# Side-chain replacements in a minibinder against cytochrome c oxidase subunit 5A

The target is mitochondrial cytochrome c oxidase subunit 5A: FGLLTFWLSSTLNVLCLTVALASRWYSHGREETDEEFDARWVTYFNKPDIDAWELRKGMNTLIGYDLVPEPKILDAALRACRRLNDLASAIRILEAVKDKAGPHKDIYPYVIQELRPTLDELGISTPEELGLDKL

The starting design is an 87-residue minibinder: PSPPEIIFMLQVMIKIDERLLRLNIRLLNFLIRRYKAAAAAAGGEEDEAELAELKEAIKELESAIQVLTGQIEMLRAMLEEEKRKQQ

The two are predicted to dock like this:
């Protein structure tokens, strides 16, 4: 009915656009699939004995990529921040995601929504909840 | 359809949109990087045509991301309401 028909039409239109642009612009010979990239970074931050240097190095490297990281990677990074009791790093990675979204205003809320269960579980407040974005 | 089937359908629709959203975000980031590099190196009419094409592609992806984000929010609200009906 109406919802399913609308969703199919809208989502297929986006898919067709995505495929066309990827075919036009993506480089041939990508060395790493999206799943391999995600797994590598999830494994990196899930290291049980990760230290503060490794956490900050990983975060700086991840932020240096010109893309918004998948929420599962951010989840692992936030969990690593909690294990090291490093709230400052947790806040900084959320601010970095907001900055990387740039003019694309819908990306950051989507990422926060995906991370909400993790933020609640770990007791991590967003910059907005702490009032850091109001000034 | 039965309440469990509606919940399953909504969950599948959300998962598909989330995957597609991630693909669009990755492609957008790639195109922005390419646009900045090409703009720094621009020196001819062929370069200007490519820059214009990239700029338009970026705009189309931004619009698509907004559509997917809105759809995911709508579907999640519907999923929550459907779950409440089962109490």
């Amino acid at each position: 009915f109406g919802l399913l028909t609308f969703w199919l039409s809208s989502t297929l239109n986006v898919l067709c656009l995505t495929v066309a642009l990827a075919s036009r612009w993506y480089s041939h010979g990508r060395e790493e699939t999206d799943e391999e990239f995600d797994a590598r970074w999830v494994t990196y931050f899930n290291k049980p004995d990760i230290d503060a240097w490794e956490l900050r190095k990983g975060m700086n490297t991840l932020i240096g990529y010109d893309l918004v990281p998948e929420p599962k990677i951010l989840d692992a990074a936030l969990r690593a921040c909690r294990r090291l009791n490093d709230l400052a790093s947790a806040i900084r990675i959320l601010e970095a995601v907001k900055d990387k979204a740039g003019p694309h205003k819908d990306i950051y809320p989507y990422v926060i929504q995906e991370l909400r269960p993790t933020l609640d579980e770990l007791g991590i407040s967003t910059p907005e909840e702490l009032g850091l974005d109001k000034l | 359809p039965s309440p469990p089937e509606i919940i399953f359908m909504l969950q599948v629709m959300i998962k598909i949109d989330e995957r597609l959203l991630r693909l669009n975000i990755r492609l957008l980031n790639f195109l922005i990087r390419r646009y900045k590099a090409a703009a720094a190196a621009a020196g001819g009419e062929e370069d200007e045509a490519e820059l214009a094409e990239l700029k338009e592609a970026i705009k189309e992806l931004e619009s698509a991301i907004q559509v997917l984000t809105g759809q995911i929010e709508m579907l999640r609200a519907m999923l929550e309401e459907e779950k409440r009906k089962q109490q």

The binder lays two helices across a largely helical site. One stretch of the target offers the hydrophobic W7, V14, L15, L21 and W25, interspersed with the polar S10, T11, T18 and R24. Another contributes H104, D106, I107 and Y110, and acidic target residues such as D34 lie nearby. All structures and outcomes here are computed, so every statement about binding is a prediction from a modeled interface, not a measurement.

Each step modifies the working design, meaning the best one so far. Replacements always refer to the binder, and target residues are identified as such.

## 1. L20Y + Q66N

L20, in the first helix, packs against target V14 and L15, while Q66, in the second, grazes target D106. The predicted effect of the pair on binding is detrimental, and it is dropped. The variant has no reliable pose from which to read contacts. Tyrosine may be too bulky and polar for the leucine's place, though Q66N could share the blame.

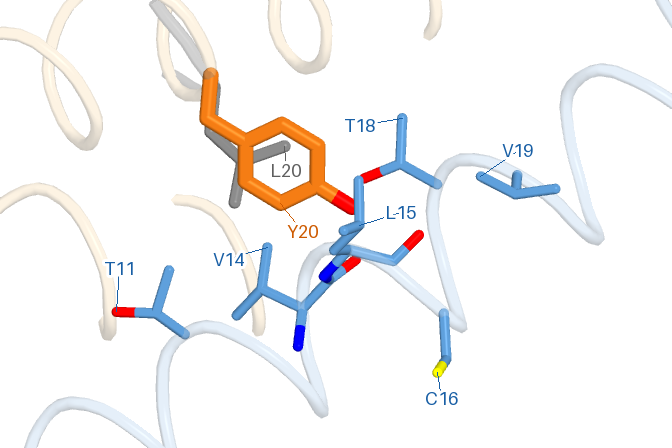
L20Y near target V14 and L15, with the variant laid onto the earlier pose, the old side chain gray, the new one orange and target residues blue. These views use one predicted model apiece and draw its polar contacts as dashes; some don't hold up in repeat predictions, and the text doesn't count them.

## 2. R26K + R34Q

In the first helix, R26 forms a salt bridge with target D34, and R34 rests on target W25 and hydrogen-bonds to its backbone. With both replacements in place, predicted binding is about the same as for the working design, which stands. K26 pairs with target E35 instead, and Q34 only brushes target H28 and G29. Neither arginine appears essential in this setting.

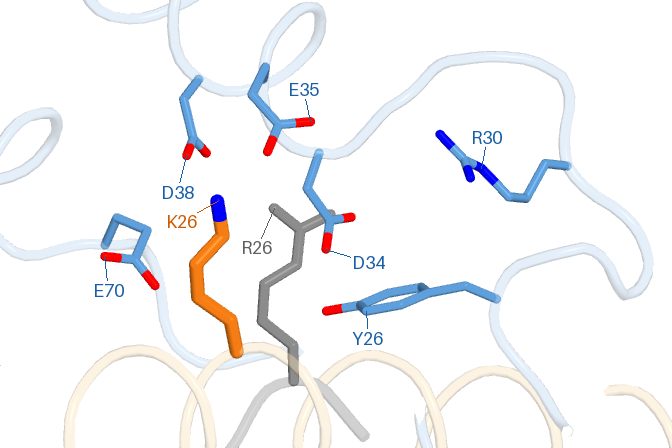
R26K with target D34 and E35.

## 3. F30H + I32K

Both positions are hydrophobic residues of the first helix: F30 lies against target W25 and Y26, and I32 against target H104. On this prediction, the pair would make binding stronger, and it enters the working design.

H30 keeps a ring against target Y26 and adds a hydrogen bond to target D34, while K32 bonds to the backbone of target D66. Elsewhere, binder R34 gains a salt bridge with target E31, and binder K36 and T69 gain hydrogen bonds to the target's G64 backbone and D106, respectively. Hydrogen-bond donors probably suit this acidic region better than hydrocarbon does, although neither replacement is tested alone.

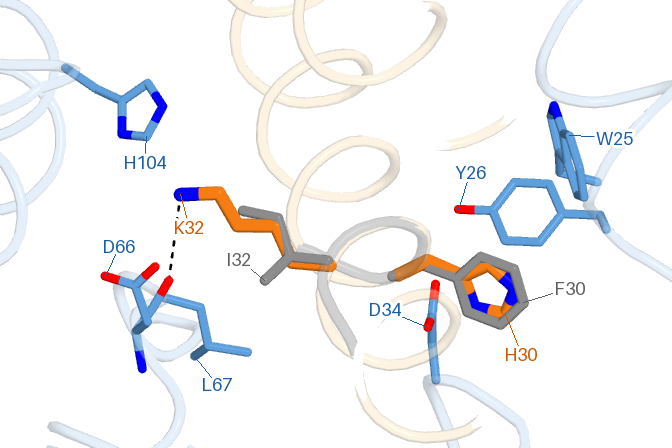
F30H + I32K near target Y26, D34, D66 and H104, with the old binder laid onto the new pose.

## 4. E62R + T69I

In the second helix, E62 packs against and hydrogen-bonds to target H104, and T69 does likewise with target D106. The computed effect on binding is neutral, so the pair is not retained. R62 finds no stable partner, while I69 contacts target D106 and Y110. Added packing may offset the lost hydrogen bonds, or those bonds may be worth little.

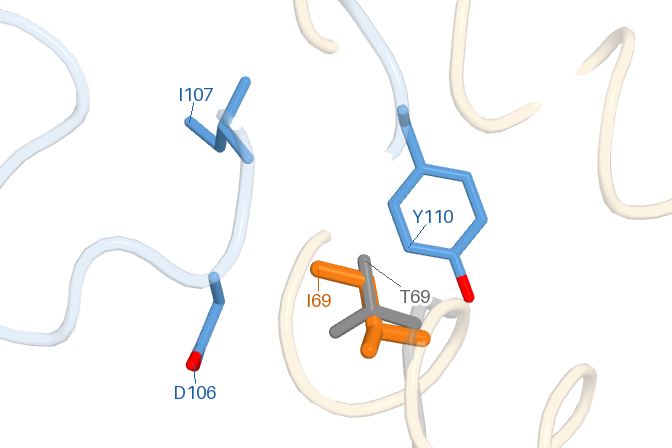
T69I with target D106, I107 and Y110.

## 5. T69L

Here T69, the hydrogen-bond partner of target D106, is replaced alone. With leucine in place, modeled binding is about level with the working design, and threonine stays. L69 packs against target D106 and Y110, and binder E62 loses its bond to target H104. The position seems to accept a branched hydrocarbon about as readily as a hydroxyl.

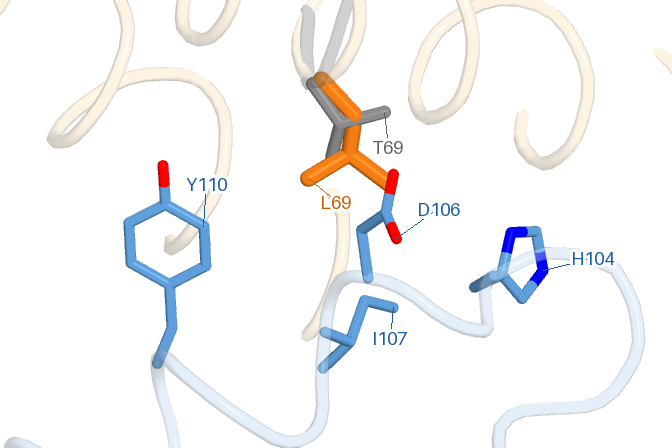
T69L with target H104, D106 and Y110.

## 6. N29Y + E53M

N29, in the first helix, touches target L67 and hydrogen-bonds to the backbone of target V68. E53, in the second, forms a salt bridge with target R24 and lies against target W25. These replacements are predicted to weaken binding and are discarded.

Y29 packs against target Y65 instead, and M53 keeps only the tryptophan contact. Binder H30 also loses its hold on target D34. Each replacement gives up a specific polar interaction, so either could account for the decline.

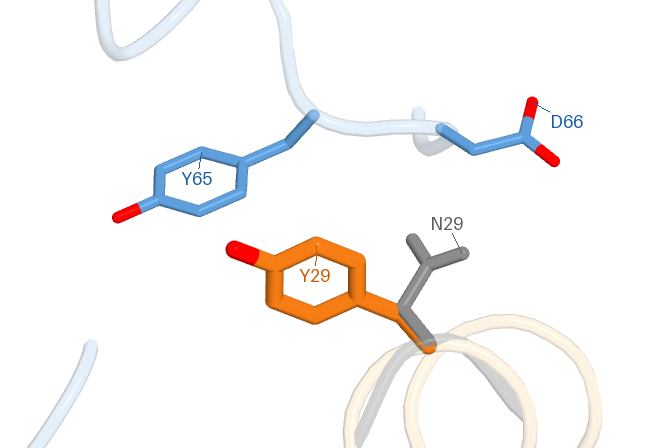
N29Y with target Y65 and D66, with the old binder laid onto the new pose.

## 7. L28M

L28, in the first helix, now makes only glancing contact with target H104. The predicted effect of L28M is neutral, and leucine remains. Methionine is equally distant, which suggests that this position contributes little to the interface.

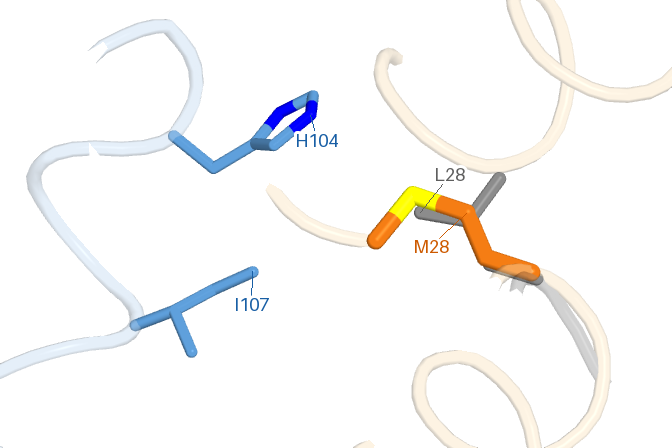
L28M near target H104 and I107.

## 8. L21F

Binder L21, in the first helix, packs against target Y110. With L21F in place, binding is expected to match that of the working design, which is kept. The ring contacts target D106 and I107 instead. Binder E73 gains a salt bridge with target K105, while binder E62 and T69 lose their hydrogen bonds. The larger residue apparently rearranges contacts without net benefit.

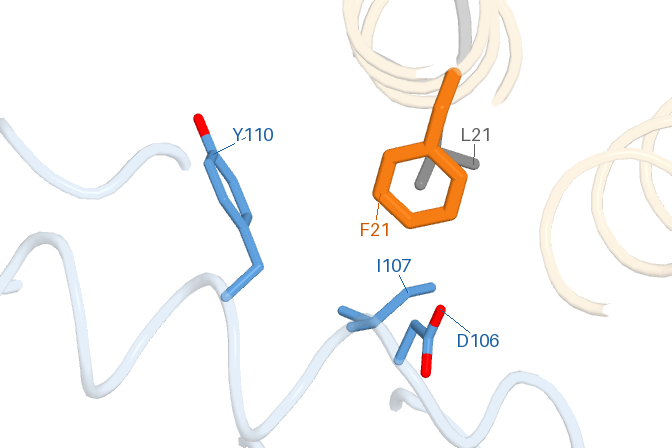
L21F with target D106, I107 and Y110.

## 9. E73K + R76K

Farther along the second helix, E73 has no persistent partner and R76 only skims target Q113. On this prediction, the pair would strengthen binding, and both lysines are carried forward.

K73 lightly touches target D106, and K76 target Y110. Binder K32 gains a salt bridge with target D66, while binder E62 and T69 lose their hydrogen bonds. These contacts do not clearly explain the gain. Reversing a negative charge near target D106 may help, but that replacement is not isolated.

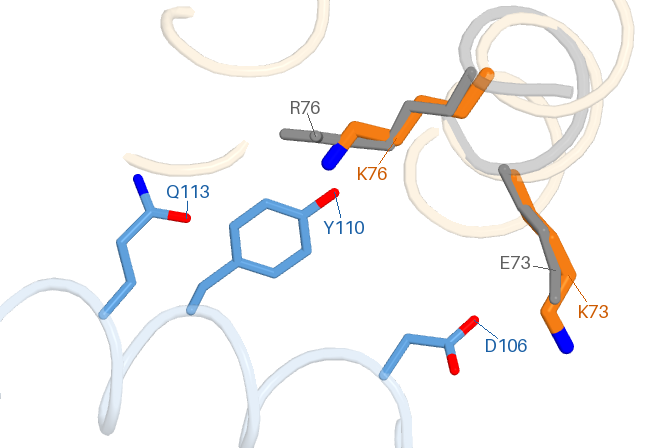
E73K + R76K near target D106, Y110 and Q113.

## 10. E62D + T69G

E62 now just reaches target H104, and T69 packs against target D106. The modeled effect of the pair on binding is unfavorable, and it is set aside. D62 hydrogen-bonds to the histidine, but G69 nearly loses contact with the aspartate. Glycine removes packing and tends to destabilize helices, a plausible cause given the earlier tolerance of isoleucine and leucine here, though E62D cannot be excluded.

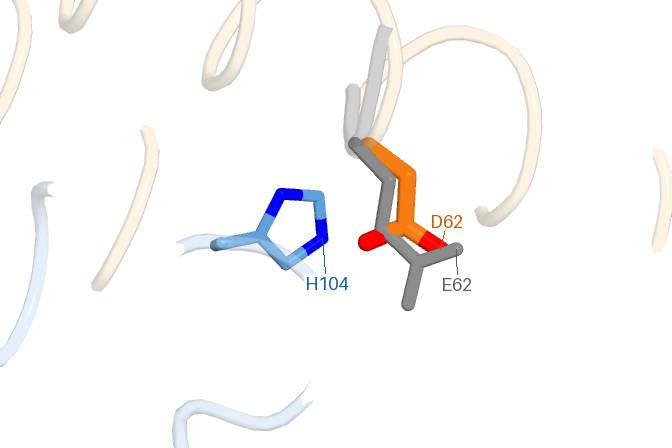
E62D with target H104.

## 11. A57D + Q71N

In the second helix, A57 sits against target L21, and Q71 hydrogen-bonds to target S10 and T11. With both replaced, predicted binding is essentially unchanged, and the pair is not adopted. D57 retains the leucine contact and adds a salt bridge with target R24 and a hydrogen bond to target W25. The shorter N71 bonds only to target S10, so a gain and a loss may cancel.

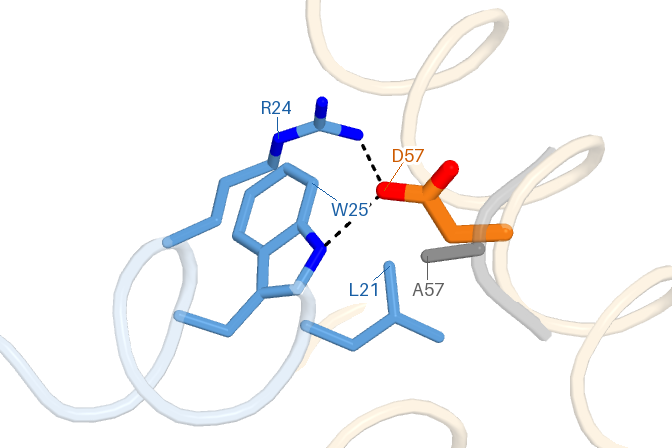
A57D with target L21, R24 and W25.

## 12. Q71N

This step shortens only Q71, the amide that spans target S10 and T11. The prediction is that binding would be no different, and glutamine stays. N71 again bonds only to target S10, while binder M74 gains packing against target F6. Losing the threonine bond appears cheap or compensated, which weakens the idea of simple cancellation in step 11.

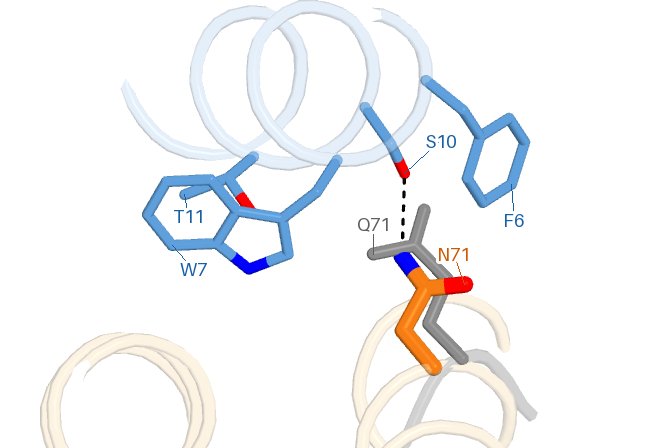
Q71N with target F6, S10 and T11.

## 13. N29I + H30W

N29 contacts target L67 and the backbone of target V68, while H30 lies against target Y26 and bonds to target D34. The predicted effect on binding is severely detrimental, and the pair is rejected.

I29 packs against target V68, and W30 against target Y26, E31 and D34, but neither keeps its hydrogen bond. Binder K32 also loses its bonds to target D66, and binder R33 its salt bridge with target D34. The bulkier, more hydrophobic pair seems to disrupt an entire polar network.

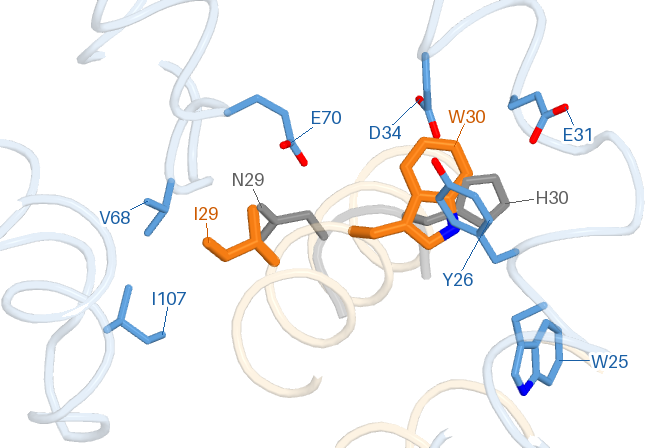
N29I + H30W with target Y26, E31, D34 and V68.

## 14. I25D + N29H

I25, in the first helix, packs against target I107, and N29 bonds to the backbone of target V68. With these replacements in place, modeled binding is weaker than for the working design, which is retained.

D25 puts a charge against the hydrophobic isoleucine, with which binder I65 loses contact. H29 touches target L67 but lacks the backbone bond. Every variant at position 29 loses that bond and fares worse, suggesting that asparagine matters, although each carries a second replacement.

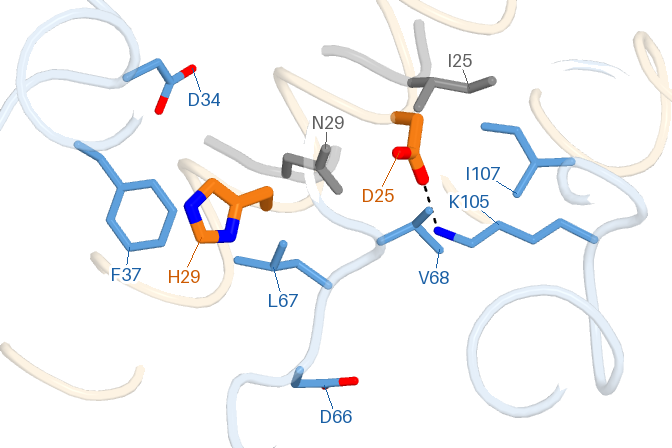
I25D + N29H with target L67, V68 and I107.

## 15. E60K

E60, in the second helix, rests against target L17. On this prediction, E60K would leave binding much as it is, so glutamate remains. Lysine makes the same contact, presumably through the aliphatic stem that both residues share.

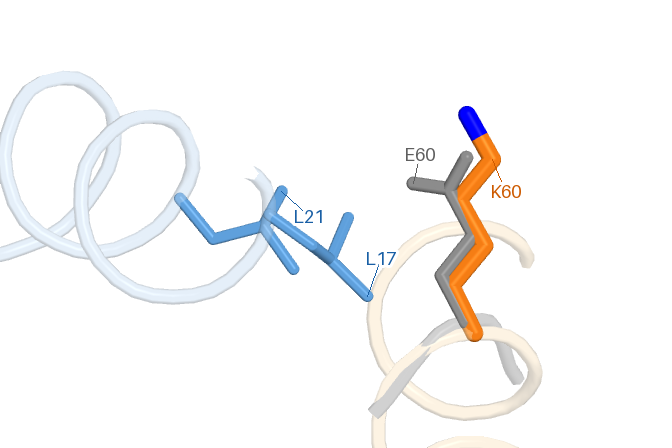
E60K with target L17 and L21.

## 16. L28K + A57D

L28 has no lasting contact at this point, and A57 touches target L21. The computed effect of the pair is neutral, and the working design is unchanged. K28 finds no partner either, whereas D57 again engages target R24 and W25. The contacts do not show why these added bonds bring no gain.

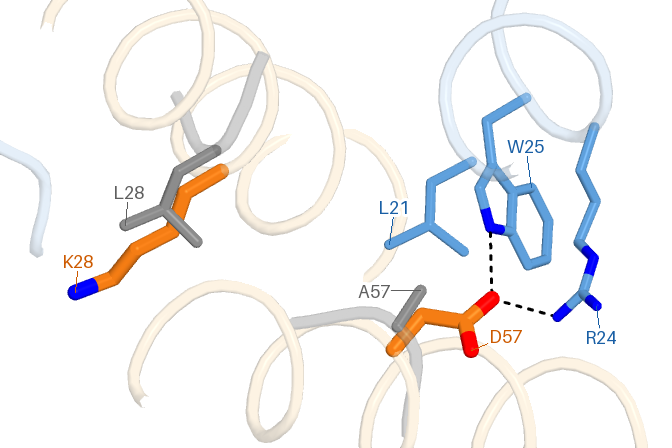
L28K + A57D, with target L21, R24 and W25.

## 17. A57D

A57, which lies against target L21, is now replaced alone. With aspartate in place, predicted binding is stronger than for the working design, and A57D is carried forward.

D57 keeps the leucine contact, pairs with target R24 and hydrogen-bonds to target W25. Binder T69 also gains packing against target Y110. A short carboxylate seems well placed to meet the arginine and indole. The same bonds bring no gain in steps 11 and 16, however, so the benefit may be modest or dependent on other positions.

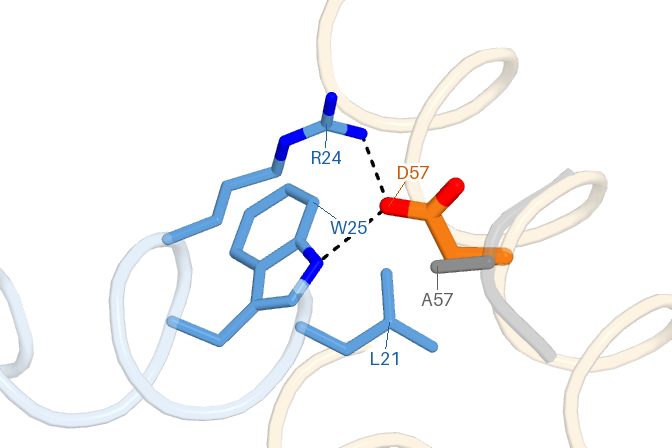
A57D with target L21, R24 and W25.

## 18. E60K + I72L

In the second helix, E60 touches target L17 and I72 packs against target Y110. On this prediction, the pair would weaken binding, and it is dropped. Both contacts persist, but K60 now lies close to the like charge of target R24. Because E60K was neutral before D57 arrived, the cost could come from crowding the new salt bridge, from the altered shape at position 72, or both.

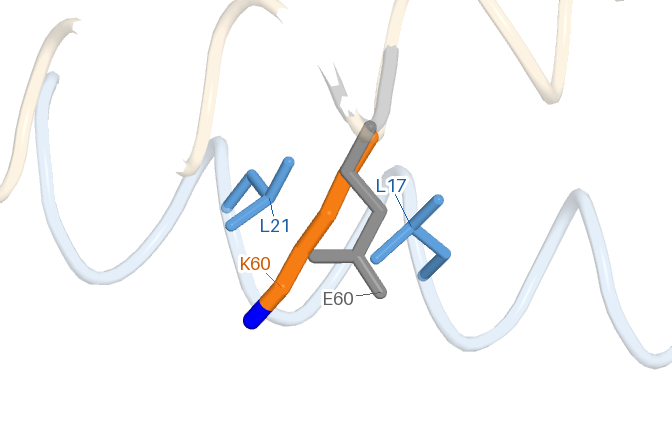
E60K with target L17 and L21.

## 19. T69L + I72L

T69 packs against target D106 and Y110, and I72 against the same tyrosine. The predicted effect on binding is detrimental, and neither replacement is kept. The leucines preserve these contacts, and L69 adds target I107, but binder K32 and R33 lose packing against target D66 and Y65, respectively.

T69L alone was neutral in an earlier design, and both I72L variants fare worse. Isoleucine's branching may therefore fit the tyrosine better, though the local contacts do not demonstrate this.

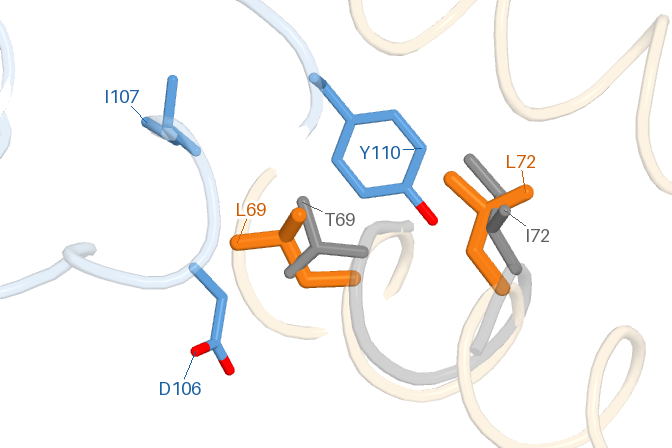
T69L + I72L with target D106, I107 and Y110.

## The resulting design

The best design overall comes from step 17 and carries F30H + I32K + A57D + E73K + R76K: PSPPEIIFMLQVMIKIDERLLRLNIRLLNHLKRRYKAAAAAAGGEEDEAELAELKEDIKELESAIQVLTGQIKMLKAMLEEEKRKQQ

Its interface is modeled with confidence, and its predicted binding is far stronger than that of the starting design.

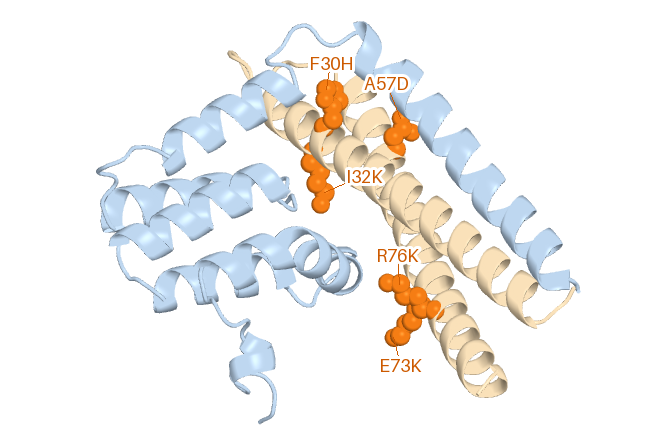
The final complex, with the target pale blue, the binder pale orange and side chains that differ from the start as orange spheres.

## What the target wants from a binder

The predictions favor a hydrophobic core bordered by well-placed polar groups. Binder M13 and I16 cover target W7, L20 and L68 meet target V14, L27 and L61 meet target L21, and L31 and L54 meet target W25. Binder I25 and I65 lie against target I107, and I72 against target Y110. Within this surface, binder D17 and N24 hydrogen-bond to target T11 and T18, respectively. Most of these positions were never varied, so their roles rest on modeled contacts alone.

Around the target's acidic D34 and D66, the predictions favor donors and positive charge: binder N29, H30 and K32, supported by R33. Beside target R24 they favor carboxylates at binder positions 53 and 57. Lysines at binder positions 73 and 76 are favored as a pair, while positions 28 and 71 tolerate conservative changes.

The changes to avoid, all inferred from paired replacements, are tyrosine at binder position 20, charge at 25, glycine at 69, leucine at 72, lysine at 60 alongside D57, and especially bulky hydrophobic residues that displace the hydrogen bonds at 29 and 30.